# Mutations in a nanobody against a DUF3310 domain-containing protein

Target, a DUF3310 domain-containing protein from Pseudomonadales: MVNHPPHYTGHPSGVECIEVAEHLPFCLGNAFEYLYLRDAKGNPLENIEKAIWYVNRHQETYPDKPALPEEAREALGMIVVHEPHPFGAAMLLIAGPQQCGSYDACMEMLKAEAERLRSGAAPRQAA

Starting nanobody, numbered sequentially along the chain: EVQLVESGGGLVQAGGSLRLSCVASGIISDGNILAWYRQPPGNERDWVATIYKSATKYADSVKGRFTVSRDNAKNTLYLQMNSLEPEDTATYYCWDYNRLIWGQGTLVTVSS

In silico complex, binder last:
Amino acid sequence: MVNHPPHYTGHPSGVECIEVAEHLPFCLGNAFEYLYLRDAKGNPLENIEKAIWYVNRHQETYPDKPALPEEAREALGMIVVHEPHPFGAAMLLIAGPQQCGSYDACMEMLKAEAERLRSGAAPRQAA
Amino acid sequence: EVQLVESGGGLVQAGGSLRLSCVASGIISDGNILAWYRQPPGNERDWVATIYKSATKYADSVKGRFTVSRDNAKNTLYLQMNSLEPEDTATYYCWDYNRLIWGQGTLVTVSS
Repeated sequence: MVNHPPHYTGHPSGVECIEVAEHLPFCLGNAFEYLYLRDAKGNPLENIEKAIWYVNRHQETYPDKPALPEEAREALGMIVVHEPHPFGAAMLLIAGPQQCGSYDACMEMLKAEAERLRSGAAPRQAA
Repeated sequence: EVQLVESGGGLVQAGGSLRLSCVASGIISDGNILAWYRQPPGNERDWVATIYKSATKYADSVKGRFTVSRDNAKNTLYLQMNSLEPEDTATYYCWDYNRLIWGQGTLVTVSS
């Protein structure tokens, strides 16, 4: 688990990461947090790569996840509305209702974004 | 399989207005996070606007000129574009975050 304060409020939504992440299995919670904080701490590219690693680890070991309670679903929607593609979609795939192939889709989108950053493109930030 | 179909694009002079529609073949509800993106010729697809329930967000370049809205009874997402500028020339796409589907796009050309 990444040891960030769970009540960080710098996200444009004003919604804390913990309101969603605490309801997720360990690896998915970490993946969500790395994306949520990707521009707040460390290197955006490394944070995306860590999120990919955790999504893959979750899929490999215990791919099930519980449905979010209503309050967390509301929090997720409010966070995602501030997120550009691919991060909003990735967050929904990590924390939202599980669909066939959703972890693969999440990782594919994030890997494409990581490659875009490696080629010198500017990071895509929440607004 | 749900599909999104955009319409309403066309040629318009600078300062003009257009209203784009995106009709879904399946149900759109308040739980859907829907967005408009645009792709200028030779460029990456850029975010324009997002709507979730009553919350709306806009790219700085379109704030005050564009309005996103939806009519769930018609399974339709709208983009009202006013005070159009040549820089708004692009293919406009609707995007459903929940379903991970794009529309086919509708071309908007703004002439000076």

All structures and effects on binding are model predictions, untested by experiment.

## 1. Lys57Asn and Asn98His

In CDR2, Lys57 rests against target Val81 and His82 and hydrogen-bonds to the Ala127 backbone. In CDR3, Asn98 only grazes target Leu92 and Gln99. When Lys57Asn and Asn98His are applied, contact with the target should strengthen greatly, and this candidate becomes the parent sequence. Asn57 hydrogen-bonds to target His82 and the backbones of Val81 and Ala127, while His98 settles against Leu92. Either mutation could contribute.

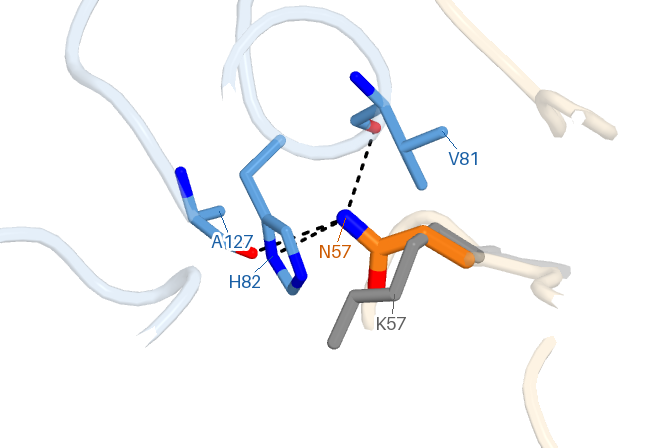
Lys57Asn beside target Val81, His82 and Ala127, with the old side chain in gray, the new one in orange and target residues in blue. These views use one predicted model apiece and draw its polar contacts as dashes; a bond that most other predictions lack is treated as absent in the text.

## 2. Asn57Lys

This mutation restores lysine in place of the asparagine bonded to target Val81, His82 and Ala127. For predicted binding, Asn57Lys is strongly detrimental, and Asn57 stays. Lysine touches Val81 and His82 but makes none of those hydrogen bonds. With His98 unchanged, the comparison isolates the value of asparagine, whose short amide can both donate and accept such bonds.

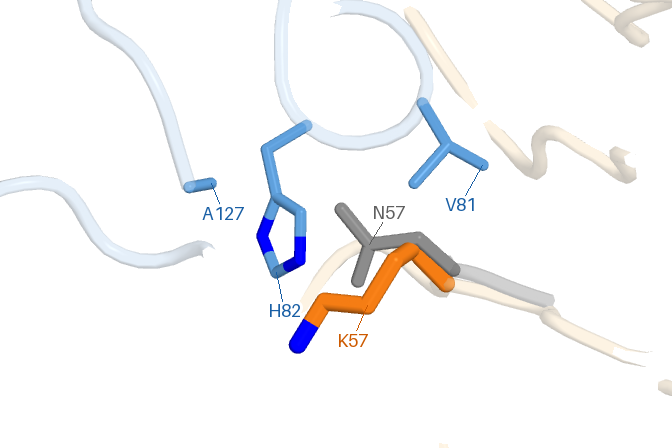
Asn57Lys beside target Val81, His82 and Ala127.

## 3. Leu100Phe

Leu100 of CDR3 lies against target Leu93. Relative to the parent sequence, Leu100Phe is likely detrimental to binding and is dropped. The ring keeps Leu93 and also reaches target Ala89, so the contacts do not explain the loss.

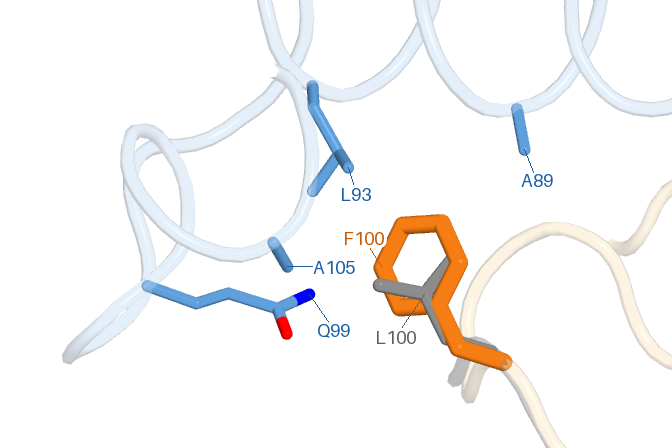
Leu100Phe near target Ala89, Leu93, Gln99 and Ala105.

## 4. Leu100Thr

Threonine replaces the same leucine opposite target Leu93. The binder with Leu100Thr should bind far less avidly than the parent sequence, which is retained. Thr100 hardly reaches Leu93, probably being too short and polar for this hydrophobic contact.

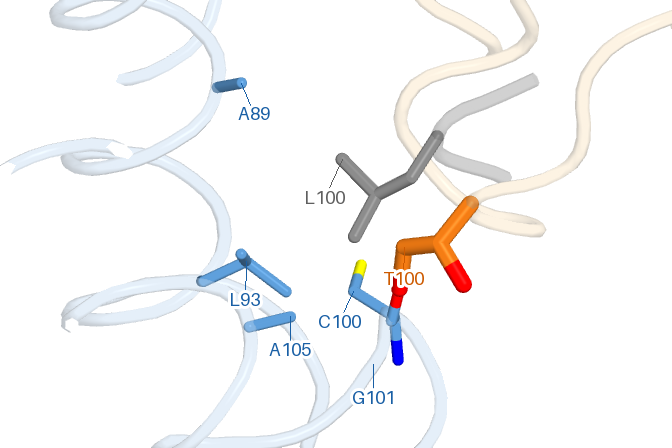
Leu100Thr near target Ala89, Leu93 and Ala105.

## 5. Ser54Thr

Ser54 of CDR2 has no lasting contact with the target. With Ser54Thr applied, the interaction should strengthen, and the mutation joins the parent sequence. Thr54 makes no lasting contact either. Its branched side chain might steady the loop, but the contacts offer no explanation.

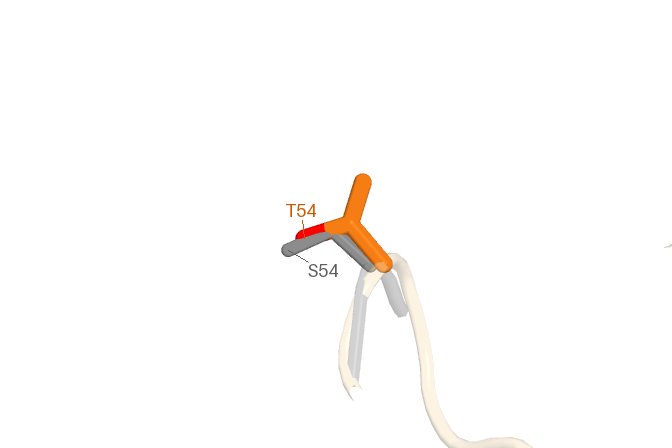
Ser54Thr, with no target residue close enough to be drawn.

## 6. Thr50Gly and Tyr52Pro

In CDR2, Thr50 touches target Val81, while Tyr52 covers Gly77, Met78 and Val81 and hydrogen-bonds to Glu74. As far as predicted binding goes, Thr50Gly with Tyr52Pro is highly detrimental, and neither is kept. No reliable pose emerges. The pair removes much of the surface facing the target helix and may also distort the binder backbone.

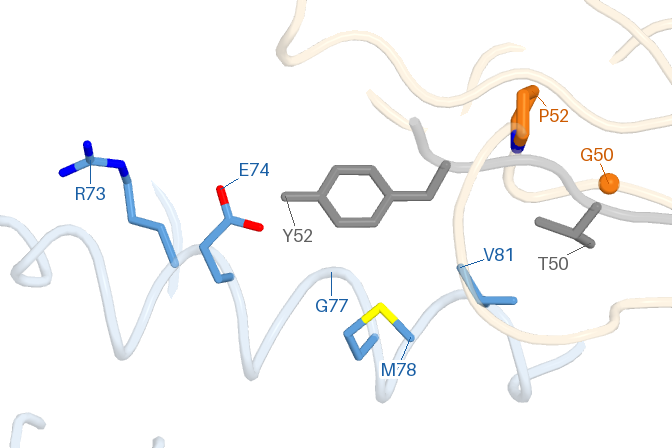
Tyr52Pro and Thr50Gly, laid onto the earlier pose, near target Glu74, Gly77, Met78 and Val81.

## 7. Ile33Tyr and Tyr52Asn

Ile33 of CDR1 contacts target Gly77, Val80 and Leu92, next to the patch under Tyr52. Ile33Tyr with Tyr52Asn is likely to bind much more weakly than the parent sequence and is set aside. Tyr33 adds target Val81, and Asn52 touches Val81 and bonds to the Gly77 backbone, but the pose shifts. Binder Lys53 loses its salt bridge to Glu74, Ala55 loses Met78, and Tyr97 loses Val80. These losses plausibly outweigh the new contacts.

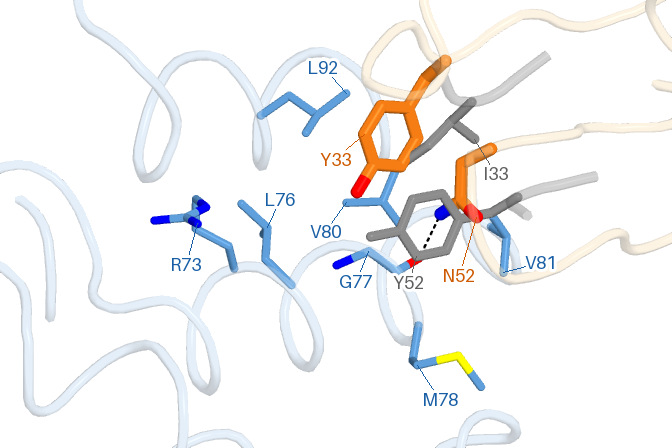
Ile33Tyr and Tyr52Asn near target Gly77, Met78, Val80, Val81 and Leu92.

## 8. Ile33Phe

Here only the isoleucine facing target Gly77, Val80 and Leu92 changes. The Ile33Phe binder should bind far less avidly than the parent sequence, so Ile33 remains. The complex cannot be modelled with confidence, suggesting that a rigid ring fits poorly in this space.

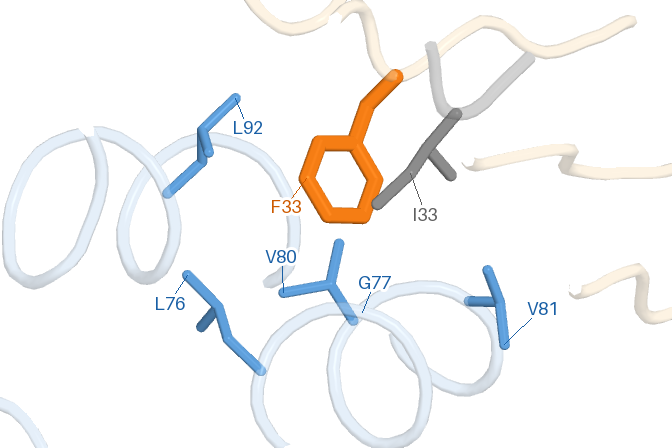
Ile33Phe near target Gly77, Val80, Val81 and Leu92.

## 9. Tyr52Phe and Leu100Tyr

Tyr52 bonds to target Glu74 and covers Gly77, Met78 and Val81, while Leu100 meets Leu93. When Tyr52Phe and Leu100Tyr are applied, binding should weaken sharply, and both are discarded. Phe52 keeps the packing without the hydrogen bond, and Tyr100 touches target Leu93 and Ala105. The effects cannot be separated, although candidate 3 suggests that a ring at position 100 carries a cost.

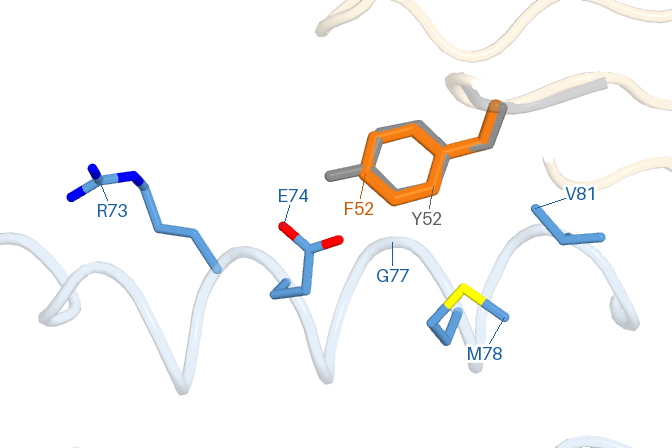
Tyr52Phe near target Glu74, Gly77, Met78 and Val81.

## 10. Ile33Glu

A charged residue replaces the isoleucine against target Gly77, Val80 and Leu92. In terms of predicted binding, Ile33Glu is severely detrimental and is not adopted. No dependable pose is found, probably because burying a carboxylate against nonpolar residues is costly.

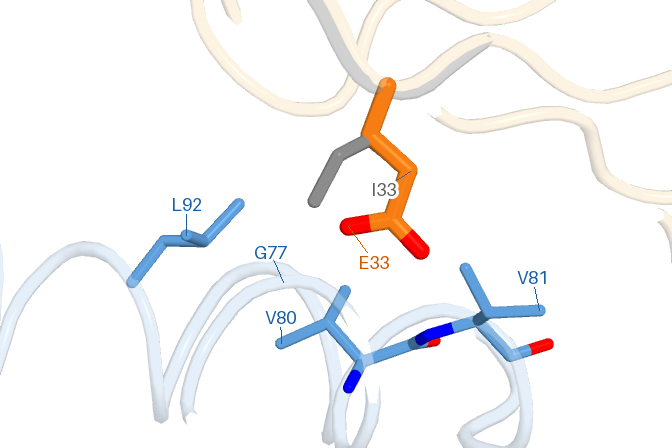
Ile33Glu, laid onto the earlier pose, near target Gly77, Val80, Val81 and Leu92.

## 11. Asn57Leu and Leu100Tyr

Asn57 bonds to target Val81, His82 and Ala127, and Leu100 rests on Leu93. Asn57Leu with Leu100Tyr is likely very detrimental to binding relative to the parent sequence, which stands. The placement of the binder becomes uncertain. Leucine has no side-chain group for hydrogen bonding, but Tyr100 may share responsibility.

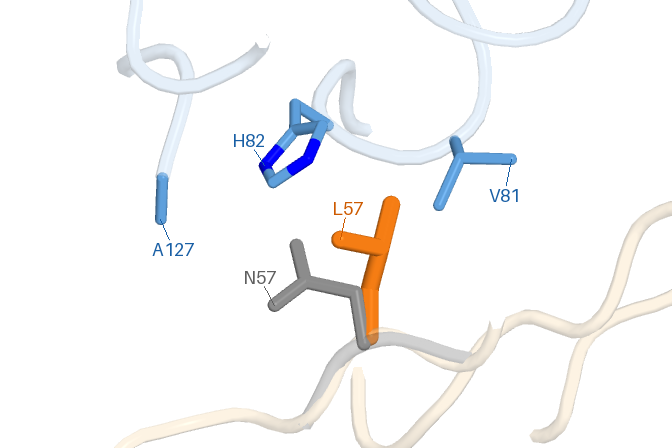
Asn57Leu, laid onto the earlier pose, beside target Val81, His82 and Ala127.

## 12. Asn57Arg

Arginine replaces the asparagine linking target Val81, His82 and Ala127. The binder with Asn57Arg should bind much less avidly than the parent sequence and is not carried forward. Arg57 retains the packing and the bonds to His82 and Ala127 but loses the one to the Val81 backbone. Lysine lacks that bond too, so the site seems to prefer a compact amide to a long, positive side chain.

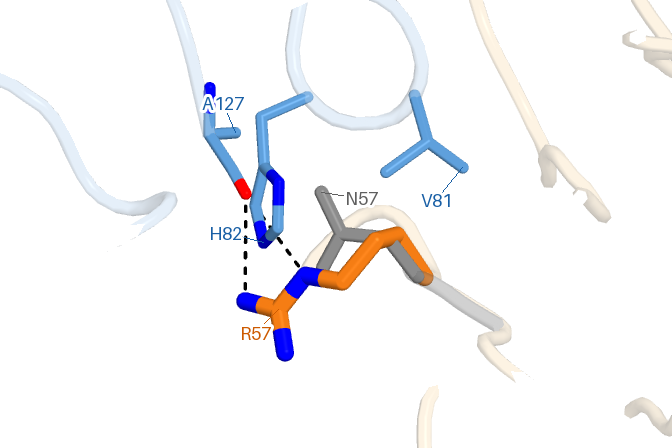
Asn57Arg beside target Val81, His82 and Ala127.

## 13. Thr50Leu

Thr50 sits against target Val81. Once Thr50Leu is applied, contact with the target should weaken greatly, so threonine stays. The model gives no trustworthy pose. Although leucine suits valine chemically, there may be too little room for it.

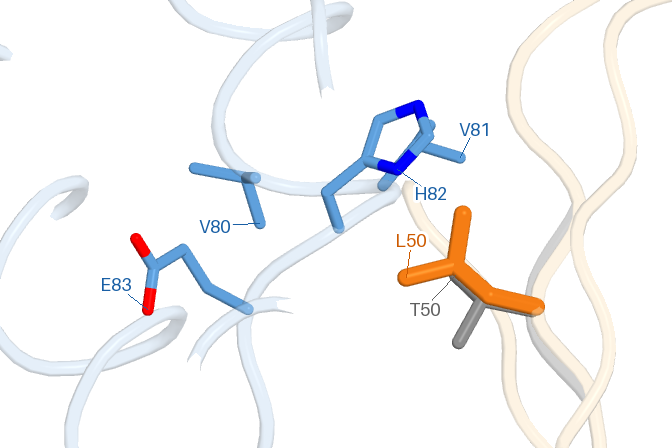
Thr50Leu, laid onto the earlier pose, near target Val80, Val81, His82 and Glu83.

## 14. Tyr52Trp

Tyr52 lies over target Gly77, Met78 and Val81 and bonds to Glu74. As far as predicted binding goes, Tyr52Trp is beneficial, and it enters the parent sequence. Trp52 covers all four residues without the hydrogen bond, which is therefore dispensable with this ring. The broad indole probably suits the flat patch left where Gly77 has no side chain.

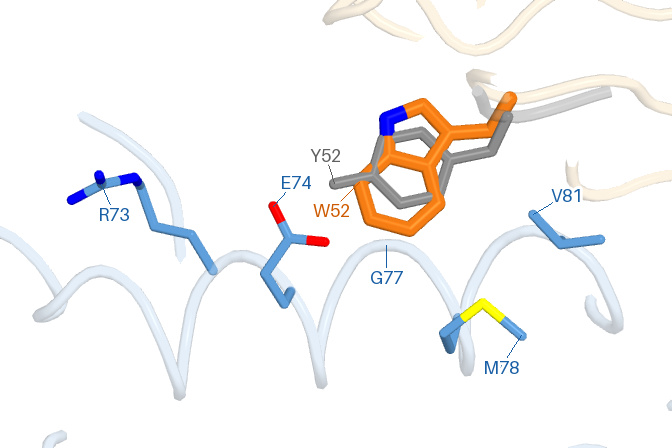
Tyr52Trp near target Glu74, Gly77, Met78 and Val81.

## 15. Asn57Asp and Trp95Thr

Asn57 bonds to target Val81, His82 and Ala127, while Trp95 of CDR3 leans on His85. Relative to the parent sequence, Asn57Asp with Trp95Thr is likely highly detrimental to binding, and the pair is dropped. No convincing pose results. Aspartate cannot donate hydrogen bonds as an amide does, and threonine offers His85 no ring, so either mutation could be responsible.

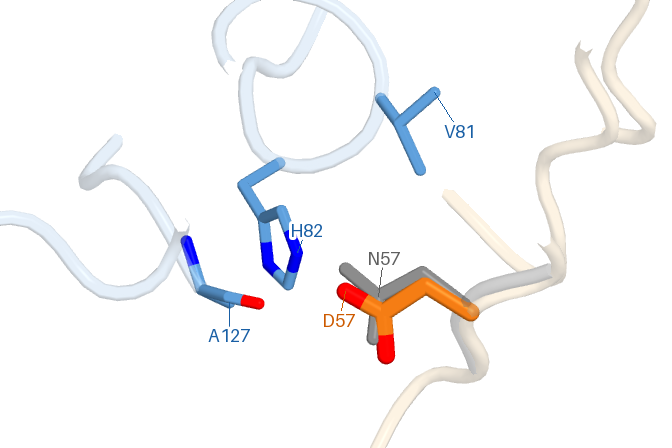
Asn57Asp, laid onto the earlier pose, beside target Val81, His82 and Ala127.

## 16. Thr50Tyr and Trp95Tyr

Thr50 contacts target Val81, and Trp95 contacts His85. The binder with Thr50Tyr and Trp95Tyr should bind far less avidly than the parent sequence, which is kept. In a different pose, Tyr50 bonds to the target Val80 backbone and touches Gly88 and Leu92, while Tyr95 has no stable contact. Crowding at position 50 would agree with candidate 13, but neither mutation is isolated here.

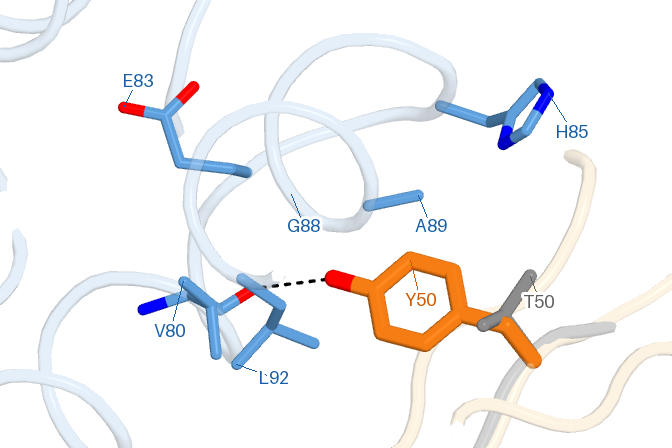
Thr50Tyr near target Val80, Gly88 and Leu92, with the old binder laid onto the new pose.

## 17. Thr56Val

Thr56 of CDR2 only brushes target Val81. When Thr56Val is applied, binding should remain about the same, and the parent sequence keeps threonine. The similarly shaped Val56 makes no persistent contact, consistent with a peripheral position.

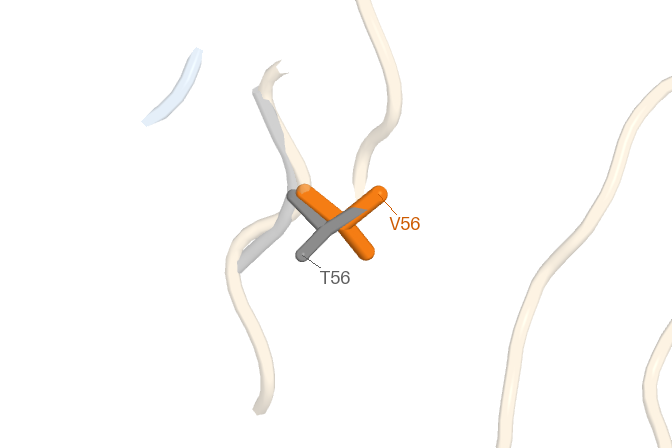
Thr56Val, with no target residue close enough to be drawn.

## 18. Lys53Arg and His98Tyr

Lys53 of CDR2 forms a salt bridge with target Glu74, and His98 rests on Leu92. For predicted binding, Lys53Arg with His98Tyr is strongly detrimental, and neither is retained. Arg53 preserves the salt bridge. Tyr98 keeps Leu92, reaches target Pro97 and adds a hydrogen bond involving backbone with Gln99. Binder Ala55 loses Met78, hinting that CDR2 is displaced, but the contacts do not clearly account for so large a loss.

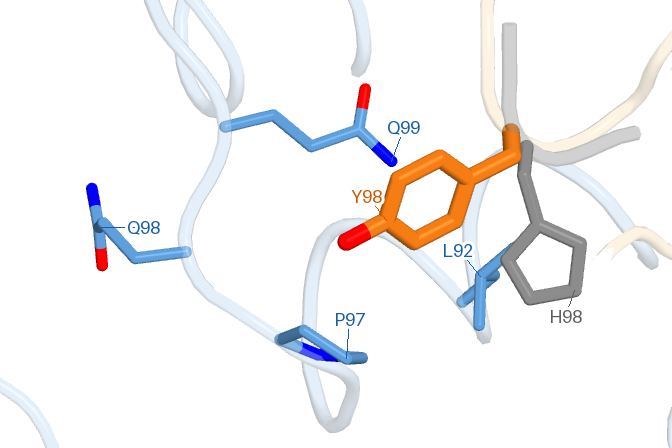
His98Tyr near target Leu92, Pro97, Gln98 and Gln99.

## What the predictions favor for this target

The best design is candidate 14, which carries Tyr52Trp, Ser54Thr, Lys57Asn and Asn98His. Its interface is modelled with confidence, and it is predicted to bind far better than the starting nanobody.

Final sequence: EVQLVESGGGLVQAGGSLRLSCVASGIISDGNILAWYRQPPGNERDWVATIWKTATNYADSVKGRFTVSRDNAKNTLYLQMNSLEPEDTATYYCWDYHRLIWGQGTLVTVSS

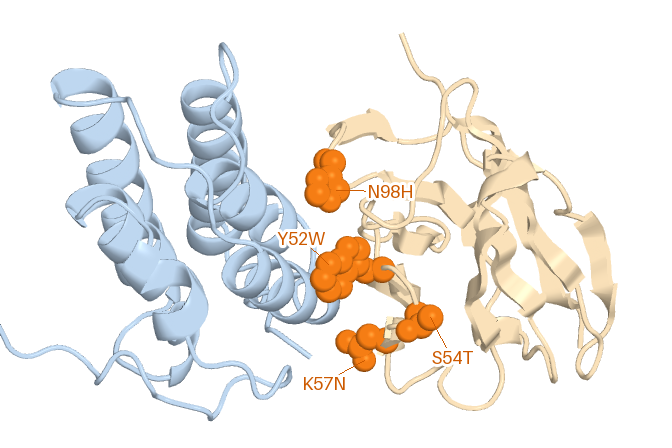
The final complex, with the target in pale blue, the binder in pale orange and side chains that differ from the start as orange spheres.

The predictions favor close-fitting coverage of the target's helical surface. Binder position 52 does best with a broad tryptophan over Glu74, Gly77, Met78 and Val81. Nearby positions favor moderate size: aliphatic Ile33 against target Val80 and Leu92, compact Thr50 against Val81, and Leu100 against Leu93. Binder position 57 favors a short, neutral amide bonding to target His82 and the backbones of Val81 and Ala127. Thr54 helps without a steady contact, and His98 meets target Leu92, although its own contribution is not isolated.

Other modelled contacts are inherited from the start and never varied alone. Binder Tyr37, Trp95 and Trp102 surround target His85, and Ala55 touches Met78. Binder Tyr97 covers target Val80, Gly88, Ala89 and Leu92 and bonds to the Glu83 backbone. Salt bridges join binder Lys53 to target Glu74, and binder Glu44 to target Arg116 and Arg124.

On the binder, the predictions disfavor a ring or negative charge at position 33, added bulk at 50, long positive side chains at 57, and either a ring or a small polar residue at 100. Extra contacts alone do not ensure a predicted gain, particularly when the pose moves or existing contacts are lost.